The target is a KOW domain-containing protein from a marine sediment metagenome.

Target sequence: MLEIAPASEFKLRPGMLVLGKVNHTQVPGKISRITRGEVVVDFSGTGYGFTKAMRRRNLQVVLTRKARII

Starting antibody Fv, with VH and VL each numbered sequentially: VH: EVKLEESGGGLVQPGGSMKLSCAASGFTFSDASMDWVRQSPEKGLEWVAEITSKSKNYATNYAESVKGRFTISRDDSRSVVYLQMNNLKPEDTGIYYCTGSSFLYWGQGTTLTVSS VL: DIVLTQSPASLAVSLGQRATISCRASESLLYKGVLALNWFQQKAGQPPKFLIYAALFLQSGVPARFSGSGSGTDFSLIIHPVEEDDTAVYFCQQILTDTLTFGGGTKLEIK

Co-folded model of the target and the binder:
């Protein structure tokens, strides 16, 4: 079963799948790069078609099988 | 360069046992989950077993078809994952792949044949 | 277990054309905006290669001519334009449940 957890609890890497809060909606995206204060997320392919720099607190990670990160 | 190399396959009679090994290099093994996936012409690709990383306490999970007969284990100091297979059946016949880091890395496979 | 049904079982596509491979799940793979479906490519004599995760996102190093789409139970892998190197069997995989399952595979040939 998939589970969702706050991104702040995990070490983040480019290529990871995250959920970002965009206009009150959780939207899946791929981390493209990480800076000291923000995470740049690419939402292409989801209908939104943009990249956005986001704070960790607005991101969740997607976990599989006993908290393994995709 | 990531490498996964399976070994230990061969011919075995029904009811017999076999232990597969998979030697890993080129990535931080202790941080990665490891899986076994088998392939046969009749059943295609079939997930067999998982063992999680050290930080997740090496938790294991098995396909229903192998529960109680197969045991996955790992040795992080040697970067090896194992599959102990007991009470083998003809339907266990196939190519066994070692795969790592949530199916990102794959070995070339080792063939198990269970036949009289 | 969640059953994944791929169609067609095989197809032949002319060089430069579009190939569309379907995967249908026995129950929805949508979980909180995430589509729990992956795609793999397997060339003859090789292990599977990870192509697409979460139905939509390309793995690093996968050419942009590969794309994925889908919703709920119906998913597609699209290759456009098709190249000779794309001759392979393609598999979908669901990761929604702890008992992972694969589709039966679709063989793609270049005519």

All structures and outcomes here come from computed predictions, not from measurements.

## VL I95E

Replacing Ile95 in CDR-L3 with glutamate left predicted binding about the same. Isoleucine only grazed the target's Leu2 and Thr64, while glutamate packed against Thr64 and hydrogen-bonded to it. Shedding water from the charged group may have offset that gain. The starting design remained the running best.

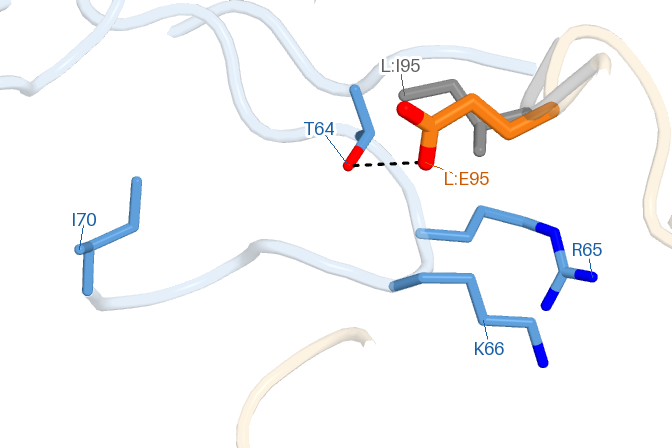
VL I95E near target Thr64, Arg65 and Lys66, with the old side chain gray, the new one orange and target residues blue. Dashes in these pictures mark polar contacts in a single prediction; the discussion ignores those that don't recur across predictions.

## VH S33Q

The predicted effect of S33Q in CDR-H1 was neutral. Serine had no consistent target contact, and the longer glutamine only brushed the target's Lys66 and Ala67. Serine stayed.

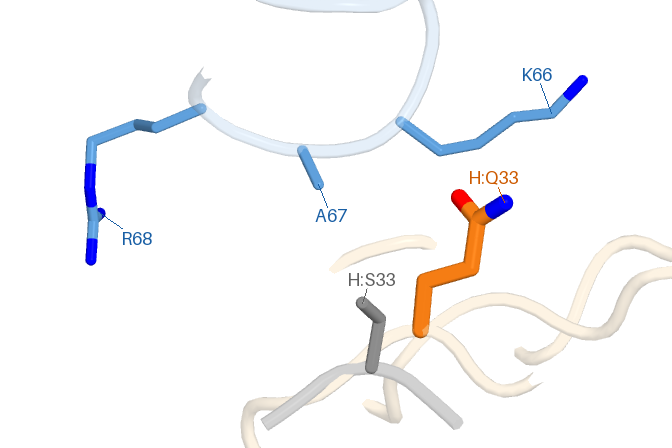
VH S33Q near target Lys66, Ala67 and Arg68.

## VL G33N

G33N in CDR-L1 was predicted to stabilize the complex. Glycine had just skimmed the target's Pro28, whereas asparagine hydrogen-bonded to the backbone of target Gln26. A short amide side chain seems well suited to this strand. The variant became the running best.

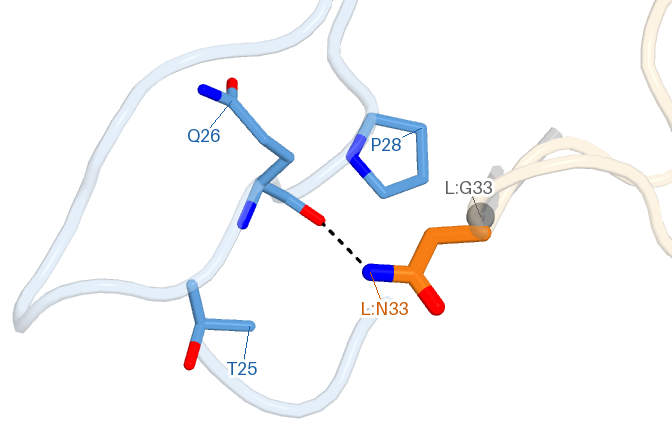
VL G33N beside target Thr25, Gln26 and Pro28.

## VH S33D

With aspartate at VH position 33, the antibody was predicted to bind more tightly. Serine lay against the target's Lys66 in the running best; aspartate packed against target Arg65 and formed a salt bridge with it, suggesting that charge supplied what glutamine had not.

Nearby, VH Asp35 regained a salt bridge to Arg65 seen in the starting design, and VH Ser102 hydrogen-bonded to target Thr64. VH Glu50 let go of Lys66, and VL Asp98 lost its bridge to Arg65. S33D was carried forward.

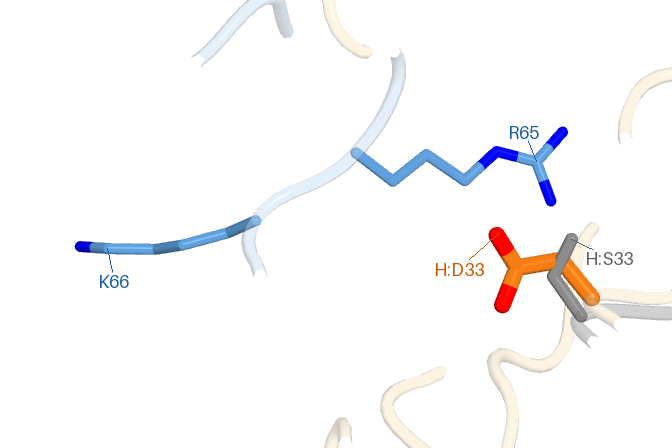
VH S33D beside target Arg65 and Lys66.

## VH D35E and VL K32Y

Together, D35E and K32Y were predicted to destabilize the complex severely. VH Asp35 had paired with the target's Arg65, and VL Lys32 had rested on target Ile4. The variant could not be placed reliably on the target, so neither replacement could be singled out. Both were dropped.

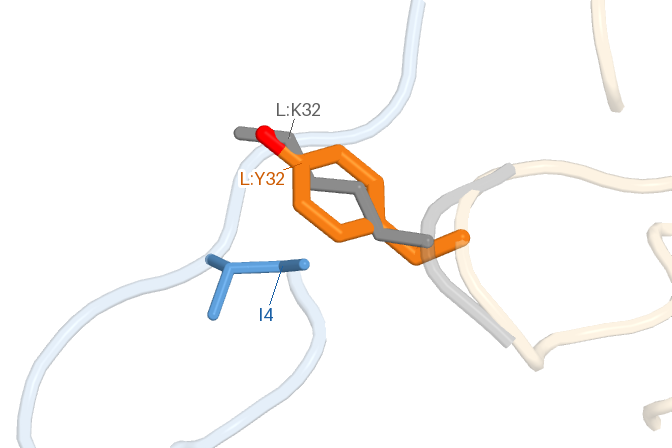
VL K32Y beside target Ile4.

## VL D98F

D98F in CDR-L3 had a negative predicted effect. Aspartate lightly touched the target's Met1, and phenylalanine packed against it more fully. That extra packing does not explain the result, though losing a negative charge near a basic target loop might. Aspartate was retained.

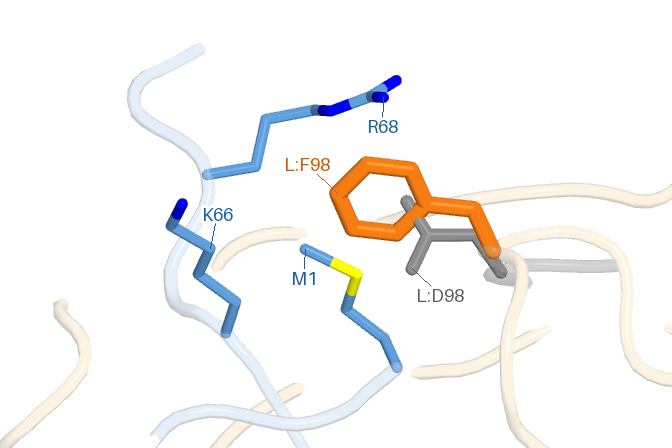
VL D98F near target Met1, Lys66 and Arg68.

## VL L56M and VL L58R

The variant combining L56M and L58R in CDR-L2 was predicted to bind more weakly. Methionine settled onto the target's Gly45 and Thr46, which Leu56 had only brushed, and Arg58 kept the backbone hydrogen bond to target Lys30. These contacts show no clear cause, although arginine beside lysine could be repulsive. Both leucines stayed.

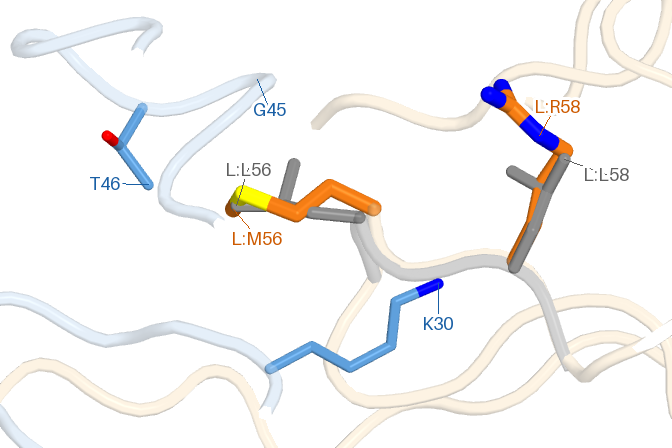
VL L56M and L58R near target Lys30, Gly45 and Thr46.

## VH E50Y and VL Y31W

The predicted effect of pairing E50Y with Y31W was positive. In CDR-H2, tyrosine gave up glutamate's salt bridge to the target's Arg65 but still packed against it, as aromatic rings often do with arginine. In CDR-L1, the broader tryptophan covered target Glu3 as well as Leu2 and Ile4.

VL Val34 lost its packing on target Val62, as did VL Ile95 on Leu2. Either replacement could have driven the gain, and both entered the running best.

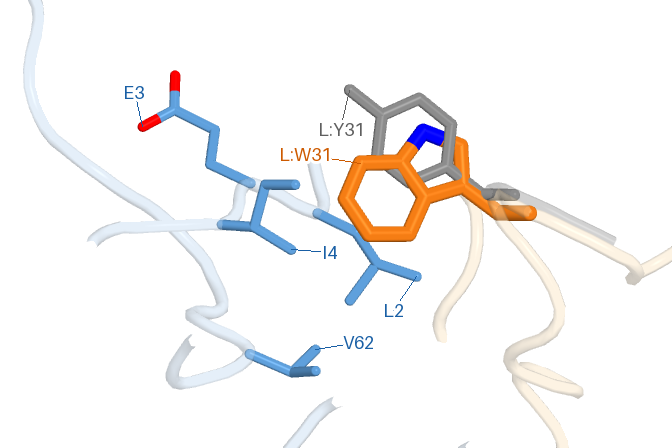
VL Y31W beside target Leu2, Glu3 and Ile4.

## VL F57V

F57V in CDR-L2 was predicted to weaken binding sharply. Phenylalanine had spread across the target's Leu17, Pro28, Gly29 and Lys30, while valine merely grazed the target loop from Ser44 to Thr46. The hydrogen bonds from VL Tyr53 to target Gly15 and from VL Leu58 to Lys30 also vanished, suggesting that the ring held its neighbors in place. Phe57 was kept.

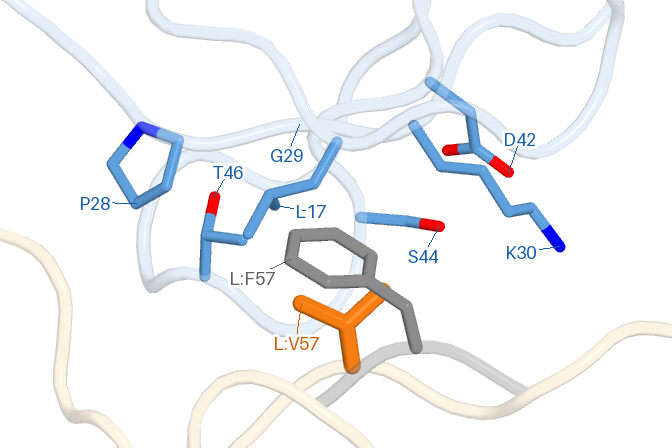
VL F57V near target Leu17, Pro28, Lys30 and Thr46.

## VH A59V

A59V in CDR-H2 made no appreciable difference to predicted binding. Neither side chain made lasting contact with the target, and the running best was unchanged.

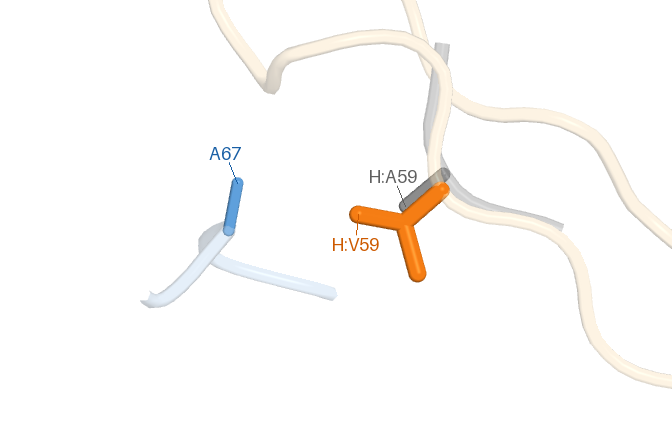
VH A59V near target Ala67.

## VH Y50T

Threonine in place of VH Tyr50 was predicted to destabilize the complex. Tyrosine had lain against the target's Arg65, which threonine scarcely reached. Both carry a hydroxyl, so the ring's reach and surface probably mattered. Tyrosine stayed.

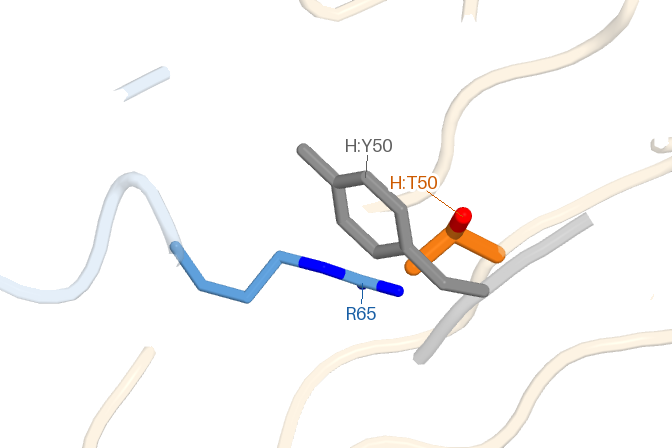
VH Y50T beside target Arg65.

## VL Y53W

For the framework replacement Y53W, the predicted effect was negative. Tyrosine hydrogen-bonded to the backbone of the target's Gly15 and packed against target Lys30. Tryptophan traded both for packing on target Leu17, apparently a poor substitute, and was discarded.

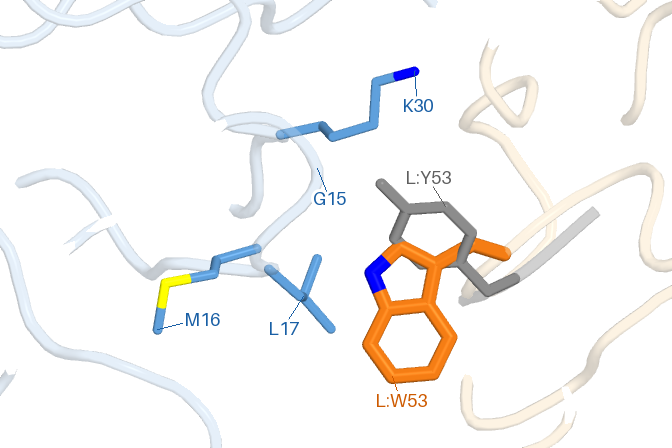
VL Y53W near target Gly15, Leu17 and Lys30.

## VL N33L

The N33L variant was predicted to bind more weakly. Leucine packed against the target's Gln26, but its nonpolar side chain could not reproduce asparagine's hydrogen bond to that backbone. With glycine also faring worse than asparagine, the bond appeared to matter more than filling space. Asn33 remained.

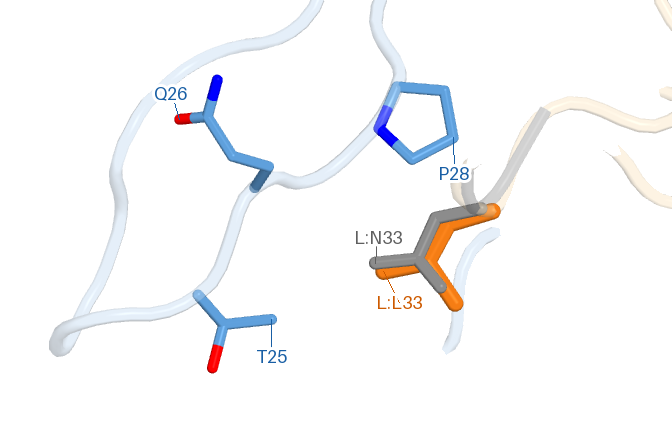
VL N33L beside target Thr25, Gln26 and Pro28.

## VL Y53A and VL D98F

Combining Y53A with D98F had a strongly negative predicted effect. Alanine lost tyrosine's hold on the target's Gly15 and Lys30. Phe98 packed against target Met1 and Lys66 but lacked the hydrogen bond to Met1's backbone that Asp98 made in the running best.

New packing by VL Phe57 on target Phe43 and Thr46 did not compensate. D98F had already been unfavorable alone in an earlier design, so both replacements may have contributed. Neither was kept.

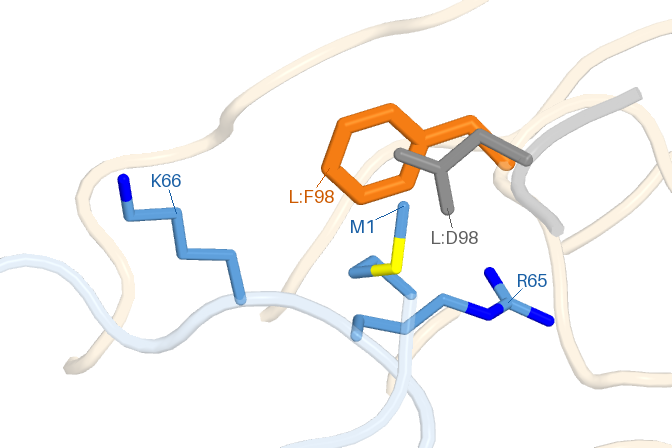
VL D98F near target Met1, Arg65 and Lys66.

## VL W31Y and VL Y53A

W31Y together with Y53A was predicted to destabilize the complex. Tyr31 kept the target's Leu2 and Ile4 but lost Glu3, and Ala53 only brushed target Leu17, leaving Gly15 and Lys30.

Elsewhere, VH Asp31 formed a salt bridge with target Arg13, VL Val34 packed on target Val62, and VL Phe57 on target Phe43. The decline could not be assigned to either replacement alone, and the running best stood.

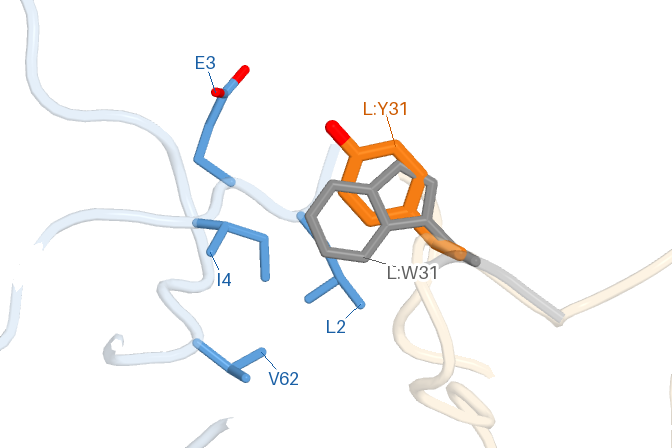
VL W31Y beside target Leu2, Glu3 and Ile4.

## VH S102I

Predicted binding was essentially unchanged by S102I in CDR-H3. Serine had only slight contact with the target's Thr64 in the running best, while isoleucine packed against both Thr64 and Arg65. VH Asp33 also recovered its salt bridge to Arg65, which had lapsed. Why these additions brought no benefit was unclear, and serine stayed.

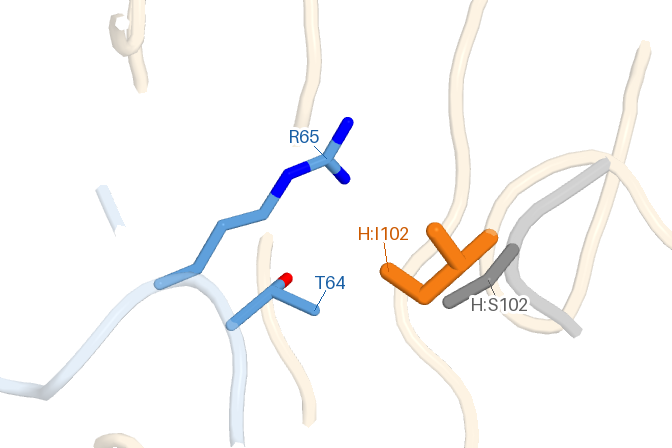
VH S102I beside target Thr64 and Arg65.

## VH Y50E and VL V34I

With Y50E and V34I, the antibody was predicted to bind more weakly. VH Glu50 packed against the target's Arg65, as tyrosine had, and added salt bridges to it and to target Lys66. VL Ile34 extended valine's packing on target Leu19 to Val62.

VL Asp98 gained a bridge to Arg65, but VH Asp35 lost its own. The acidic side chains may have competed for that arginine, or isoleucine may have fitted poorly. Both replacements were set aside.

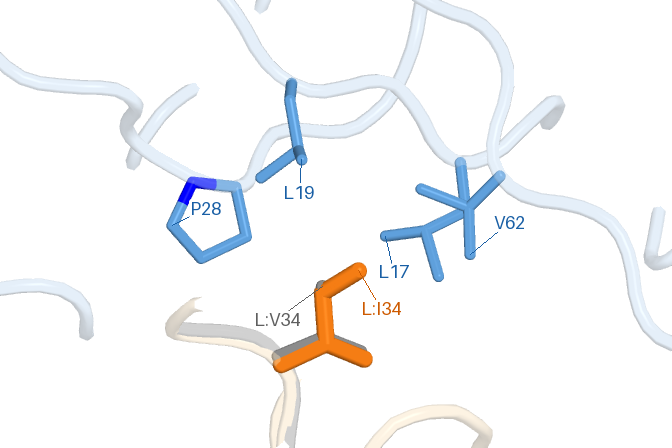
VL V34I near target Leu17, Leu19 and Val62.

## VH Y50R and VH F103V

The predicted effect of Y50R with F103V was severely negative. Tyr50 had packed against the target's Arg65, and Phe103 in CDR-H3 had lightly touched it. No dependable bound arrangement emerged for the variant. Repulsion between the arginines was plausible, but so was disruption from losing Phe103. Neither replacement was adopted.

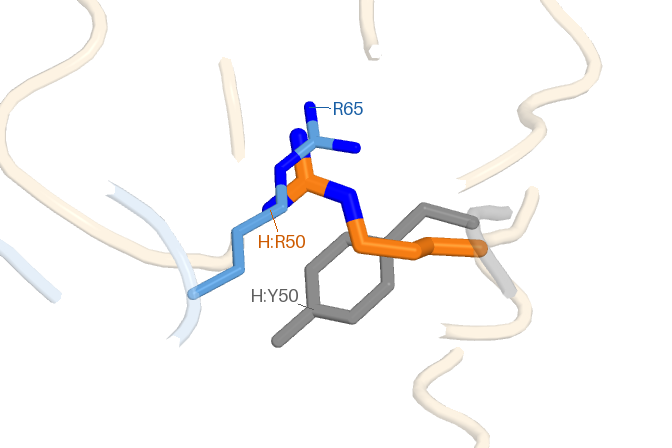
VH Y50R beside target Arg65, with the variant laid onto the earlier design's pose.

## The final design

The best design overall carried VH S33D and E50Y with VL Y31W and G33N. It was predicted to bind much more tightly than the starting antibody, although confidence in its modelled interface was only moderate.

Final sequence: VH: EVKLEESGGGLVQPGGSMKLSCAASGFTFSDADMDWVRQSPEKGLEWVAYITSKSKNYATNYAESVKGRFTISRDDSRSVVYLQMNNLKPEDTGIYYCTGSSFLYWGQGTTLTVSS VL: DIVLTQSPASLAVSLGQRATISCRASESLLWKNVLALNWFQQKAGQPPKFLIYAALFLQSGVPARFSGSGSGTDFSLIIHPVEEDDTAVYFCQQILTDTLTFGGGTKLEIK

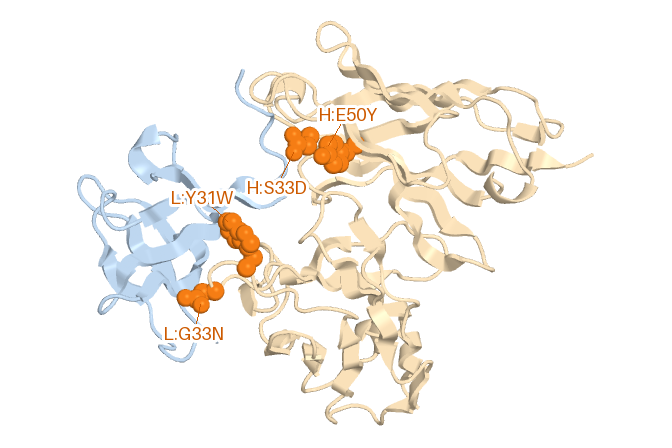
The final complex, with the target pale blue, the binder pale orange and side chains that differ from the start as orange spheres.

## What this target wants

On VL, the predictions favored a broad aromatic ring at position 57, with phenylalanine covering the target's Leu17 and Pro28 through Lys30. They also favored polar groups able to reach the target's backbone: Tyr53 for Gly15, Asn33 for Gln26 and Asp98 for Met1. Trp31 suited the target strand from Leu2 to Ile4, though its contribution was never isolated.

On VH, the predictions centered on the target's Arg65. They favored tyrosine packing against it from position 50 and aspartate at position 33, although that residue's salt bridge came and went. Asp35 supplied the bridge in the final model.

The predictions argued against shrinking VL Phe57 or VH Tyr50, and against trading backbone hydrogen bonds for nonpolar bulk. Placing positive charge beside target Arg65 or Lys30 also looked risky, though it was tried only alongside other replacements. Extra contacts at VL position 95 or VH position 102 brought no predicted gain.